# Substitutions in a nanobody designed against a Labrys DUF3253 protein

The target is a DUF3253 domain-containing protein from Labrys, or possibly one domain of it.

Target sequence: MVDKDILEQTALRLITALPVGKTLAPADIAQEIAGKASDQWGPLMQPLRRVAVRLAKEGRLVIYRKGQPADPDDFKGVYRLGPVRMD

Starting nanobody, numbered sequentially along the chain: QVQLQESGGGLVQAGGSLRLSCAASGRTSRIAAMGWFRQAPGKEREFVAAVLWRGDYSYNADSVKGRFTISRDNAKNTVSLQMNSLKPEDTAVYYCAARVVRGSYGEHDDYWGQGTQVTVSS

Computed backbone of the complex, before any changes:
Amino acid sequence: MVDKDILEQTALRLITALPVGKTLAPADIAQEIAGKASDQWGPLMQPLRRVAVRLAKEGRLVIYRKGQPADPDDFKGVYRLGPVRMD
Amino acid sequence: QVQLQESGGGLVQAGGSLRLSCAASGRTSRIAAMGWFRQAPGKEREFVAAVLWRGDYSYNADSVKGRFTISRDNAKNTVSLQMNSLKPEDTAVYYCAARVVRGSYGEHDDYWGQGTQVTVSS
Repeated sequence: MVDKDILEQTALRLITALPVGKTLAPADIAQEIAGKASDQWGPLMQPLRRVAVRLAKEGRLVIYRKGQPADPDDFKGVYRLGPVRMD
Repeated sequence: QVQLQESGGGLVQAGGSLRLSCAASGRTSRIAAMGWFRQAPGKEREFVAAVLWRGDYSYNADSVKGRFTISRDNAKNTVSLQMNSLKPEDTAVYYCAARVVRGSYGEHDDYWGQGTQVTVSS
């Protein structure tokens, strides 16, 4: 069982630490929490996706697909996370 | 649903400083980011700086990097732009903008202030 608060806090911390213009793979967040062994971070990916969807709906991050913002209620496949941009 | 009011514009000599402020009112709970844009006569409006409404993340246009600093005060629903080392080419109307989340992500409403004039004399 994975603590949603740790997933949320780690995601937001890593996003705000990104260089300007960069995005973050969800696996980077999972690895920050669980280390680089895939059997340790892999199980975090599904709960992390749910946290990312909630945060996107709250306007706290953006889900990107193929370099474009995605609808958090309707996206599939590989995604990245980034801060809200205005430029 | 969000109203923005800028203040702090004026006339200043090159090399001087000004601090712009922008107060947000109305339905502010879903503001995701706020920022500043500017438009000089005969030019397109250009991005100046933005800050996330939560977290310590901000960014500037290259043309003002190192000279302008954006900051926010969530308790007062304000964003400020400290403008140092001002140059005549910074002369423009400065607009506050707020990006507000609407429903599903990927949809935003952007709200704009009326603008405040900054004039930098040589």

Every structure here is predicted, and every binding outcome is computed from those structures rather than measured.

## S58P and S104T

The binder's S58, in CDR2, grazes target V20, while S104, in CDR3, brushes target D71, P72 and D73. Judged against the starting design, our first reference, S58P with S104T confers diminished predicted binding.

The candidate has no reliable pose. Proline may strain CDR2, but either substitution could be responsible, and both are dropped.

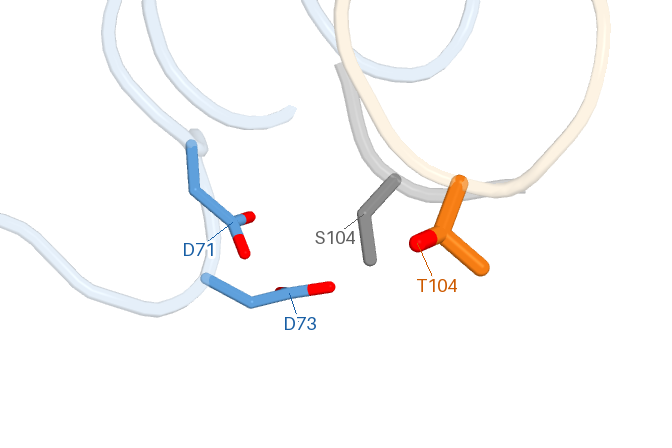
S104T near target D71 and D73, with the old side chain gray, the new one orange and target residues blue. Each close-up shows one of several predicted models, with close polar atoms joined by dashes; some don't hold up in repeat predictions, and the text doesn't count them.

## G35Q

The binder's G35, in CDR1, lightly touches target M86. The likely effect of G35Q is that binding gets much weaker.

No convincing complex emerges. Binder A33, F37, A50 and R99 already surround M86, so a long polar side chain probably crowds its pocket. Glycine stays.

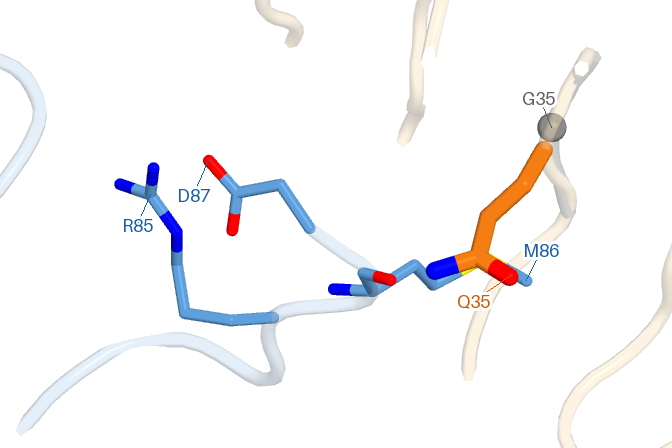
G35Q laid onto the earlier pose, with target R85, M86 and D87.

## Y57D and A98M

In CDR2, Y57 rests on target T16 and P83 and hydrogen-bonds to R85. In CDR3, A98 just reaches target M86. The Y57D/A98M variant's affinity probably sinks far below the reference.

Its placement is uncertain. Aspartate lacks the ring's packing surface and methionine may crowd M86, so either could be costly. Neither is kept.

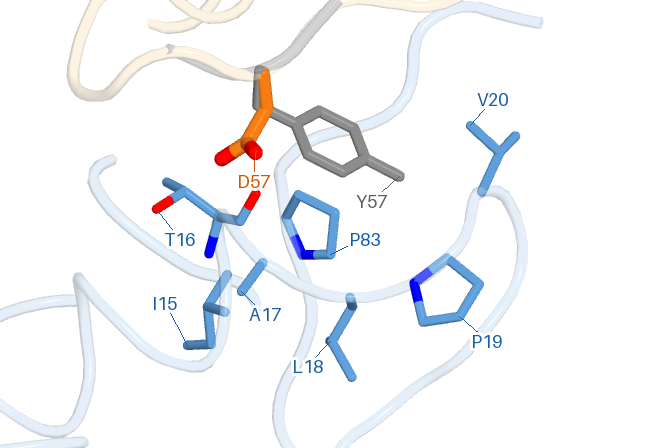
Y57D laid onto the earlier pose, with target residues including T16, V20 and P83.

## E107R

The binder's E107, in CDR3, has no lasting contact with the target. Judged against the reference, E107R confers improved predicted binding.

Arginine makes no lasting contact either, although binder V101 now packs against target G59. The charge reversal may alter the loop's shape or its long-range electrostatics, but the contacts don't settle it. This candidate becomes the reference.

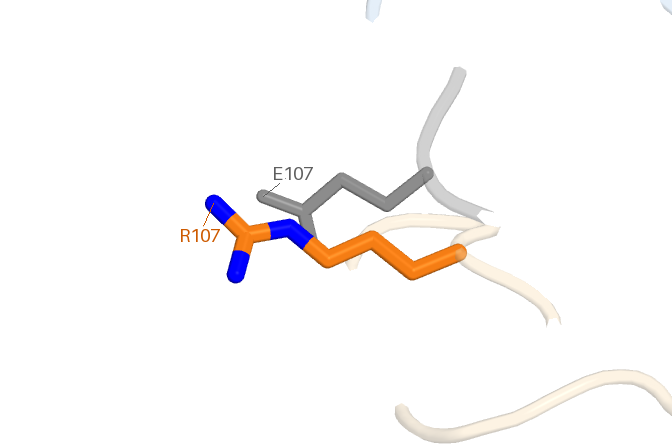
E107R, with no target residue close enough to draw.

## R54E and S58V

In CDR2, R54 lies against target R60 despite their shared positive charge, and S58 grazes target V20. The likely effect of R54E with S58V is that binding gets weaker.

E54 forms a salt bridge with R60 and V58 still only grazes V20, while binder A32 loses its packing on target V84. That loss may outweigh the new charge pair, though we can't tell which substitution causes it. The reference stands.

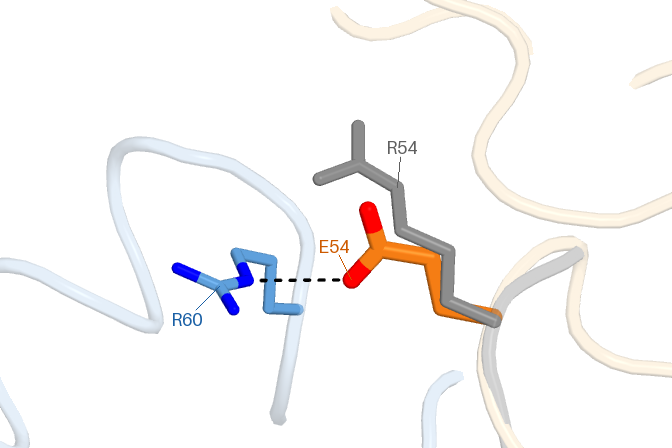
R54E beside target R60.

## R54E and G55L

This candidate again changes R54, the neighbor of target R60, along with G55, which skims target T16. The R54E/G55L variant's affinity probably falls far below the reference.

No dependable pose is found. Since R54E allowed a pose alongside S58V, the bulky leucine is a plausible source of extra strain in CDR2. Both are discarded.

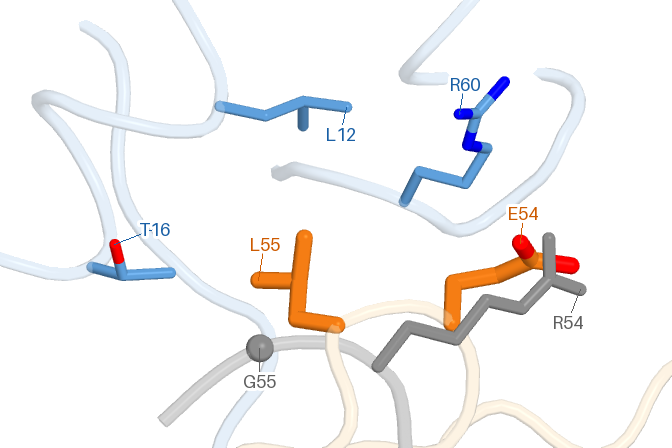
G55L and R54E near target L12, T16 and R60.

## G55A

Now the binder's G55, at the edge of target T16, changes alone. Judged against the reference, G55A confers essentially no change in predicted binding.

Alanine touches T16 just as lightly, and binder Y59 gains a hydrogen bond to the backbone of target V84 without apparent benefit. There seems to be room for a methyl group, but the reference keeps glycine.

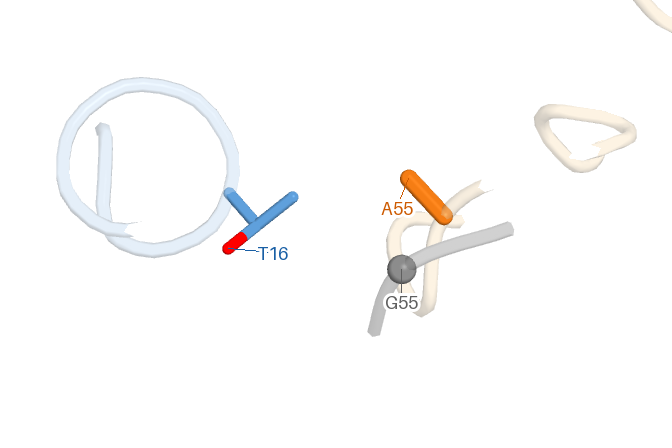
G55A beside target T16.

## R54G and S104F

The binder's R54 packs against target R60, and S104 brushes target D73. The likely effect of R54G with S104F is that binding gets much weaker.

F104 settles against target D71 and P72, while G54 loses steady contact. Arginine's long side chain may be worth more as packing than it costs in repulsion, or the new ring may disturb CDR3. Neither substitution survives.

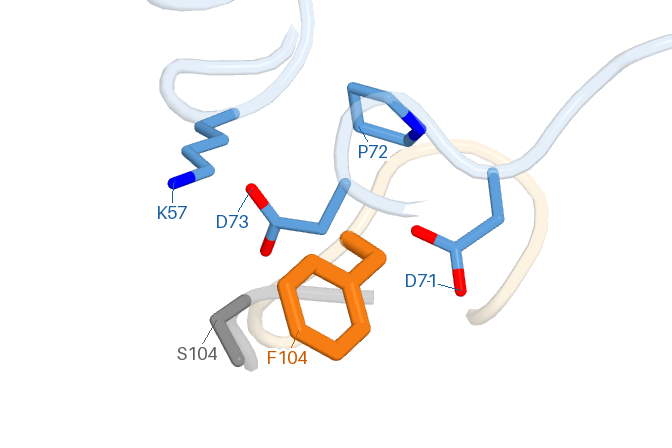
S104F with target K57, D71, P72 and D73, the old binder laid onto the new pose.

## R99K and H108F

In CDR3, R99 packs against target M86 and hydrogen-bonds to the backbone of R85, while H108 makes no regular contact. The R99K/H108F variant's affinity probably rises above the reference.

K99 keeps the M86 packing but gives up the hydrogen bond. F108 now lies against target G59 and V84, and binder V101 loses its packing on G59. Covering this nonpolar patch with a ring is a plausible source of the gain, although the substitutions arrive together. Both enter the new reference.

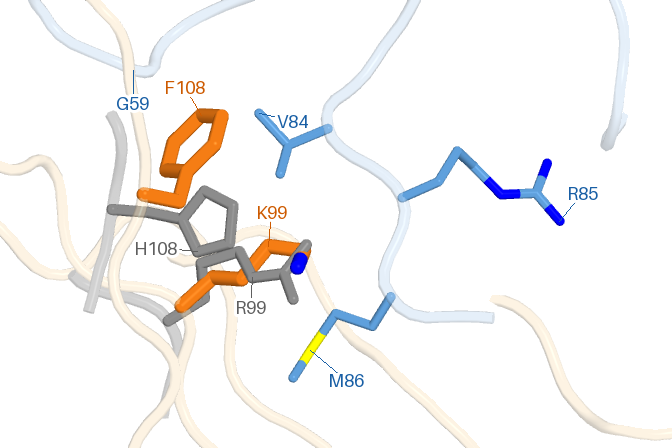
R99K and H108F with target G59, V84, R85 and M86.

## Y105F

The binder's Y105, in CDR3, began packed against target A56, V62, P72 and V84, but in this reference it only brushes D71, P72 and D73. Judged against the reference, Y105F leaves predicted binding about the same.

Phenylalanine makes similarly faint contact with target K57, P72 and D73, suggesting that the hydroxyl contributes little. The substitution isn't adopted.

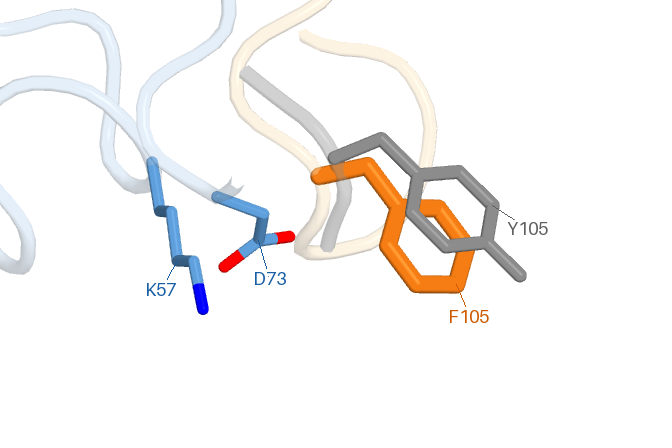
Y105F near target K57 and D73.

## K99R and G106S

The binder's K99 leans on target M86, and G106, also in CDR3, skims target A56, K57 and P72. The likely effect of K99R with G106S is that binding gets neither stronger nor weaker.

R99 regains its hydrogen bond to the R85 backbone and packs on V84 and M86, while S106 meets P72. Binder Y57 adds a hydrogen bond to the backbone of target G21, but F108 loses its packing on G59. These changes may cancel, and either basic residue seems workable at 99. The reference is unchanged.

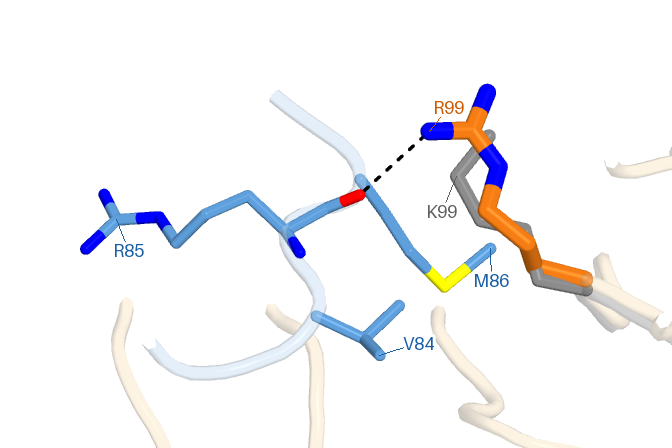
K99R with target V84, R85 and M86.

## V101I and S104A

In CDR3, V101 lightly touches target K57, E58 and G59, and S104 grazes K57. The V101I/S104A variant's affinity probably drops below the reference.

I101 packs against E58 and G59 and A104 still grazes K57, but binder A32 loses its packing on target V84. The larger isoleucine may nudge its neighbors, or the serine may help shape the loop. Both are set aside.

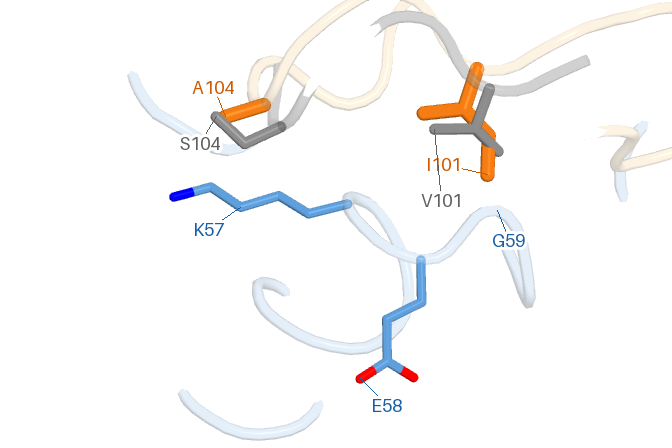
V101I and S104A with target K57, E58 and G59.

## G103S

The binder's G103, in CDR3, makes glancing contact with target K57. Judged against the reference, G103S confers no real change in predicted binding.

Serine has no steady contact, while binder V101 gains packing on target G59 and F108 on V62. The loop appears to adjust without net benefit, so glycine remains.

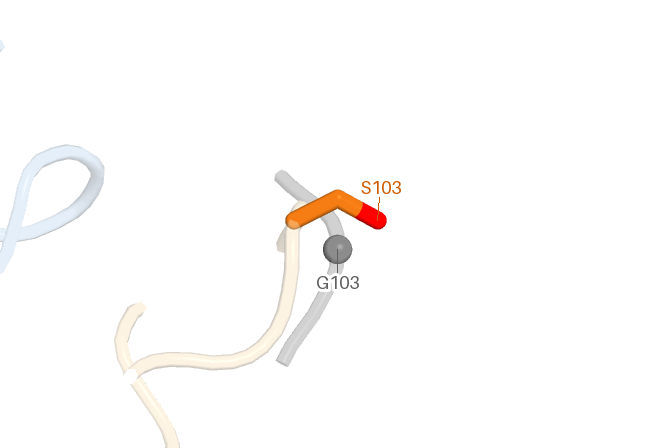
G103S, with no target residue near enough to show.

## D56V and V100S

In CDR2, D56 skims target T16, while V100, in CDR3, has no persistent target contact. The likely effect of D56V with V100S is that binding gets much weaker.

Neither new residue holds on to the target, so the contacts don't explain a loss this large. The original residues may support their loops, and both are retained.

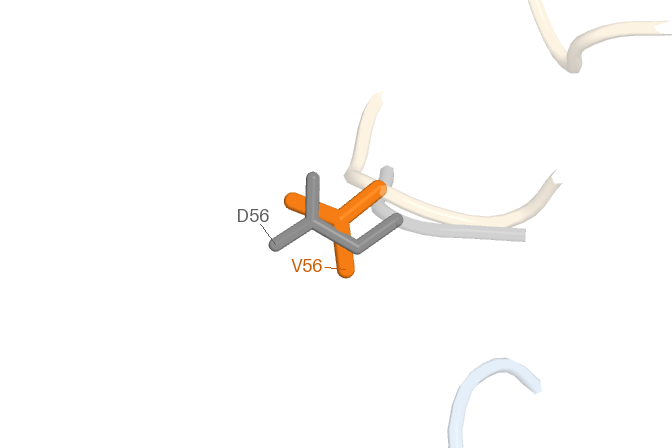
D56V, with no target residue within drawing range.

## Y57E

The binder's Y57, packed on target T16 and P83 and hydrogen-bonded to R85, now changes alone. The Y57E variant's affinity probably sinks far below the reference.

The pose shifts. E57 packs on target L12 and T16 and forms a salt bridge with R60, and binder F108 picks up V62. However, binder A32 loses its packing on G59 and V84, and L52 on P83. Tyrosine probably helps seat the whole nanobody, which also fits the Y57D/A98M result. It stays.

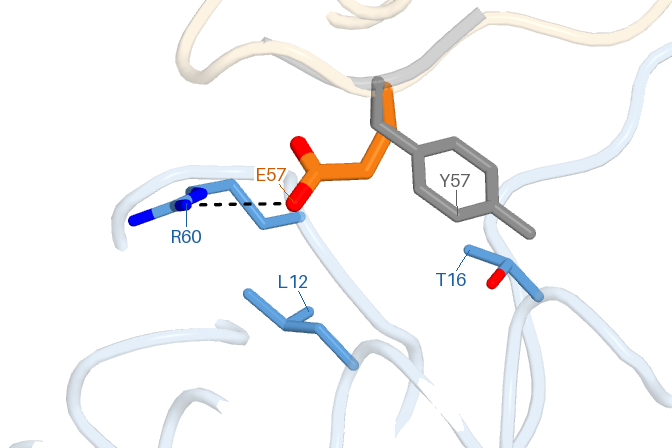
Y57E with target L12, T16 and R60, the old binder laid onto the new pose.

## M34V and Y105K

In CDR1, M34 just touches target M86, while Y105 brushes target D71, P72 and D73. Judged against the reference, M34V with Y105K confers improved predicted binding.

V34 remains marginal to M86, K105 forms a salt bridge with D73, and binder Y57 gains a hydrogen bond to the backbone of target G21. Lysine plausibly suits this acidic loop better than a loosely placed ring, though M34V may contribute too. Both are carried forward.

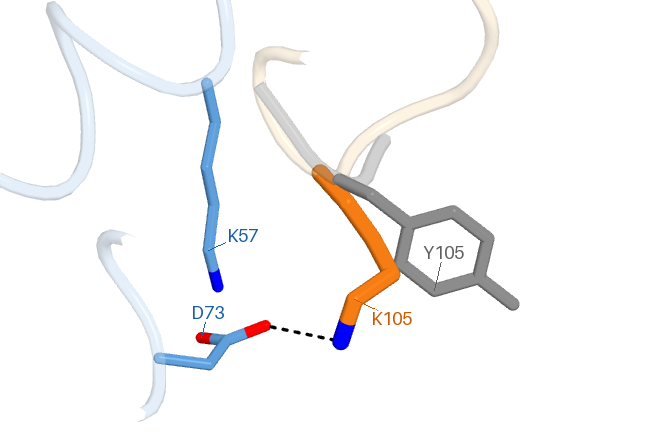
Y105K with target K57 and D73.

## What this target wants from a binder

The best design combines M34V, R99K, Y105K, E107R and H108F. Its interface is confidently modelled, and it is predicted to bind far better than the start.

Final sequence: QVQLQESGGGLVQAGGSLRLSCAASGRTSRIAAVGWFRQAPGKEREFVAAVLWRGDYSYNADSVKGRFTISRDNAKNTVSLQMNSLKPEDTAVYYCAAKVVRGSKGRFDDYWGQGTQVTVSS

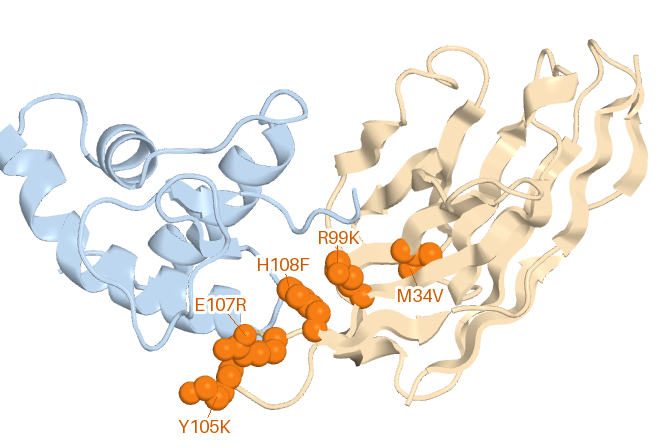
The final complex, with the target pale blue, the binder pale orange and side chains that differ from the start as orange spheres.

The predictions favor a binder that grips the target's loop from P83 to D87. Binder A33, F37, F47, A50 and K99 enclose M86, calling for small and aromatic side chains plus a long lysine or arginine at 99. Glycine at 35 appears to leave necessary room.

Beside this pocket, the models favor nonpolar packing by binder A32, L52 and F108, which between them cover target G59, P83 and V84. Tyrosines at 57 and 59 supply both packing and hydrogen bonds, Y57 around target T16, G21, P83 and R85, and Y59 around V20 and R85 to D87. In CDR3, the favored design puts lysine at 105 opposite target D73, and arginine at 107 for reasons that remain unclear.

The predictions argue against bulk at 35 and acidic residues at 57. They also urge caution at 54, 58 and 104, where every candidate with a substitution fares worse, though always with a second change present. Finally, both candidates that form a salt bridge to target R60 lose packing on V84 and are predicted to bind more weakly, so preserving the central packing looks more valuable than adding that charge pair.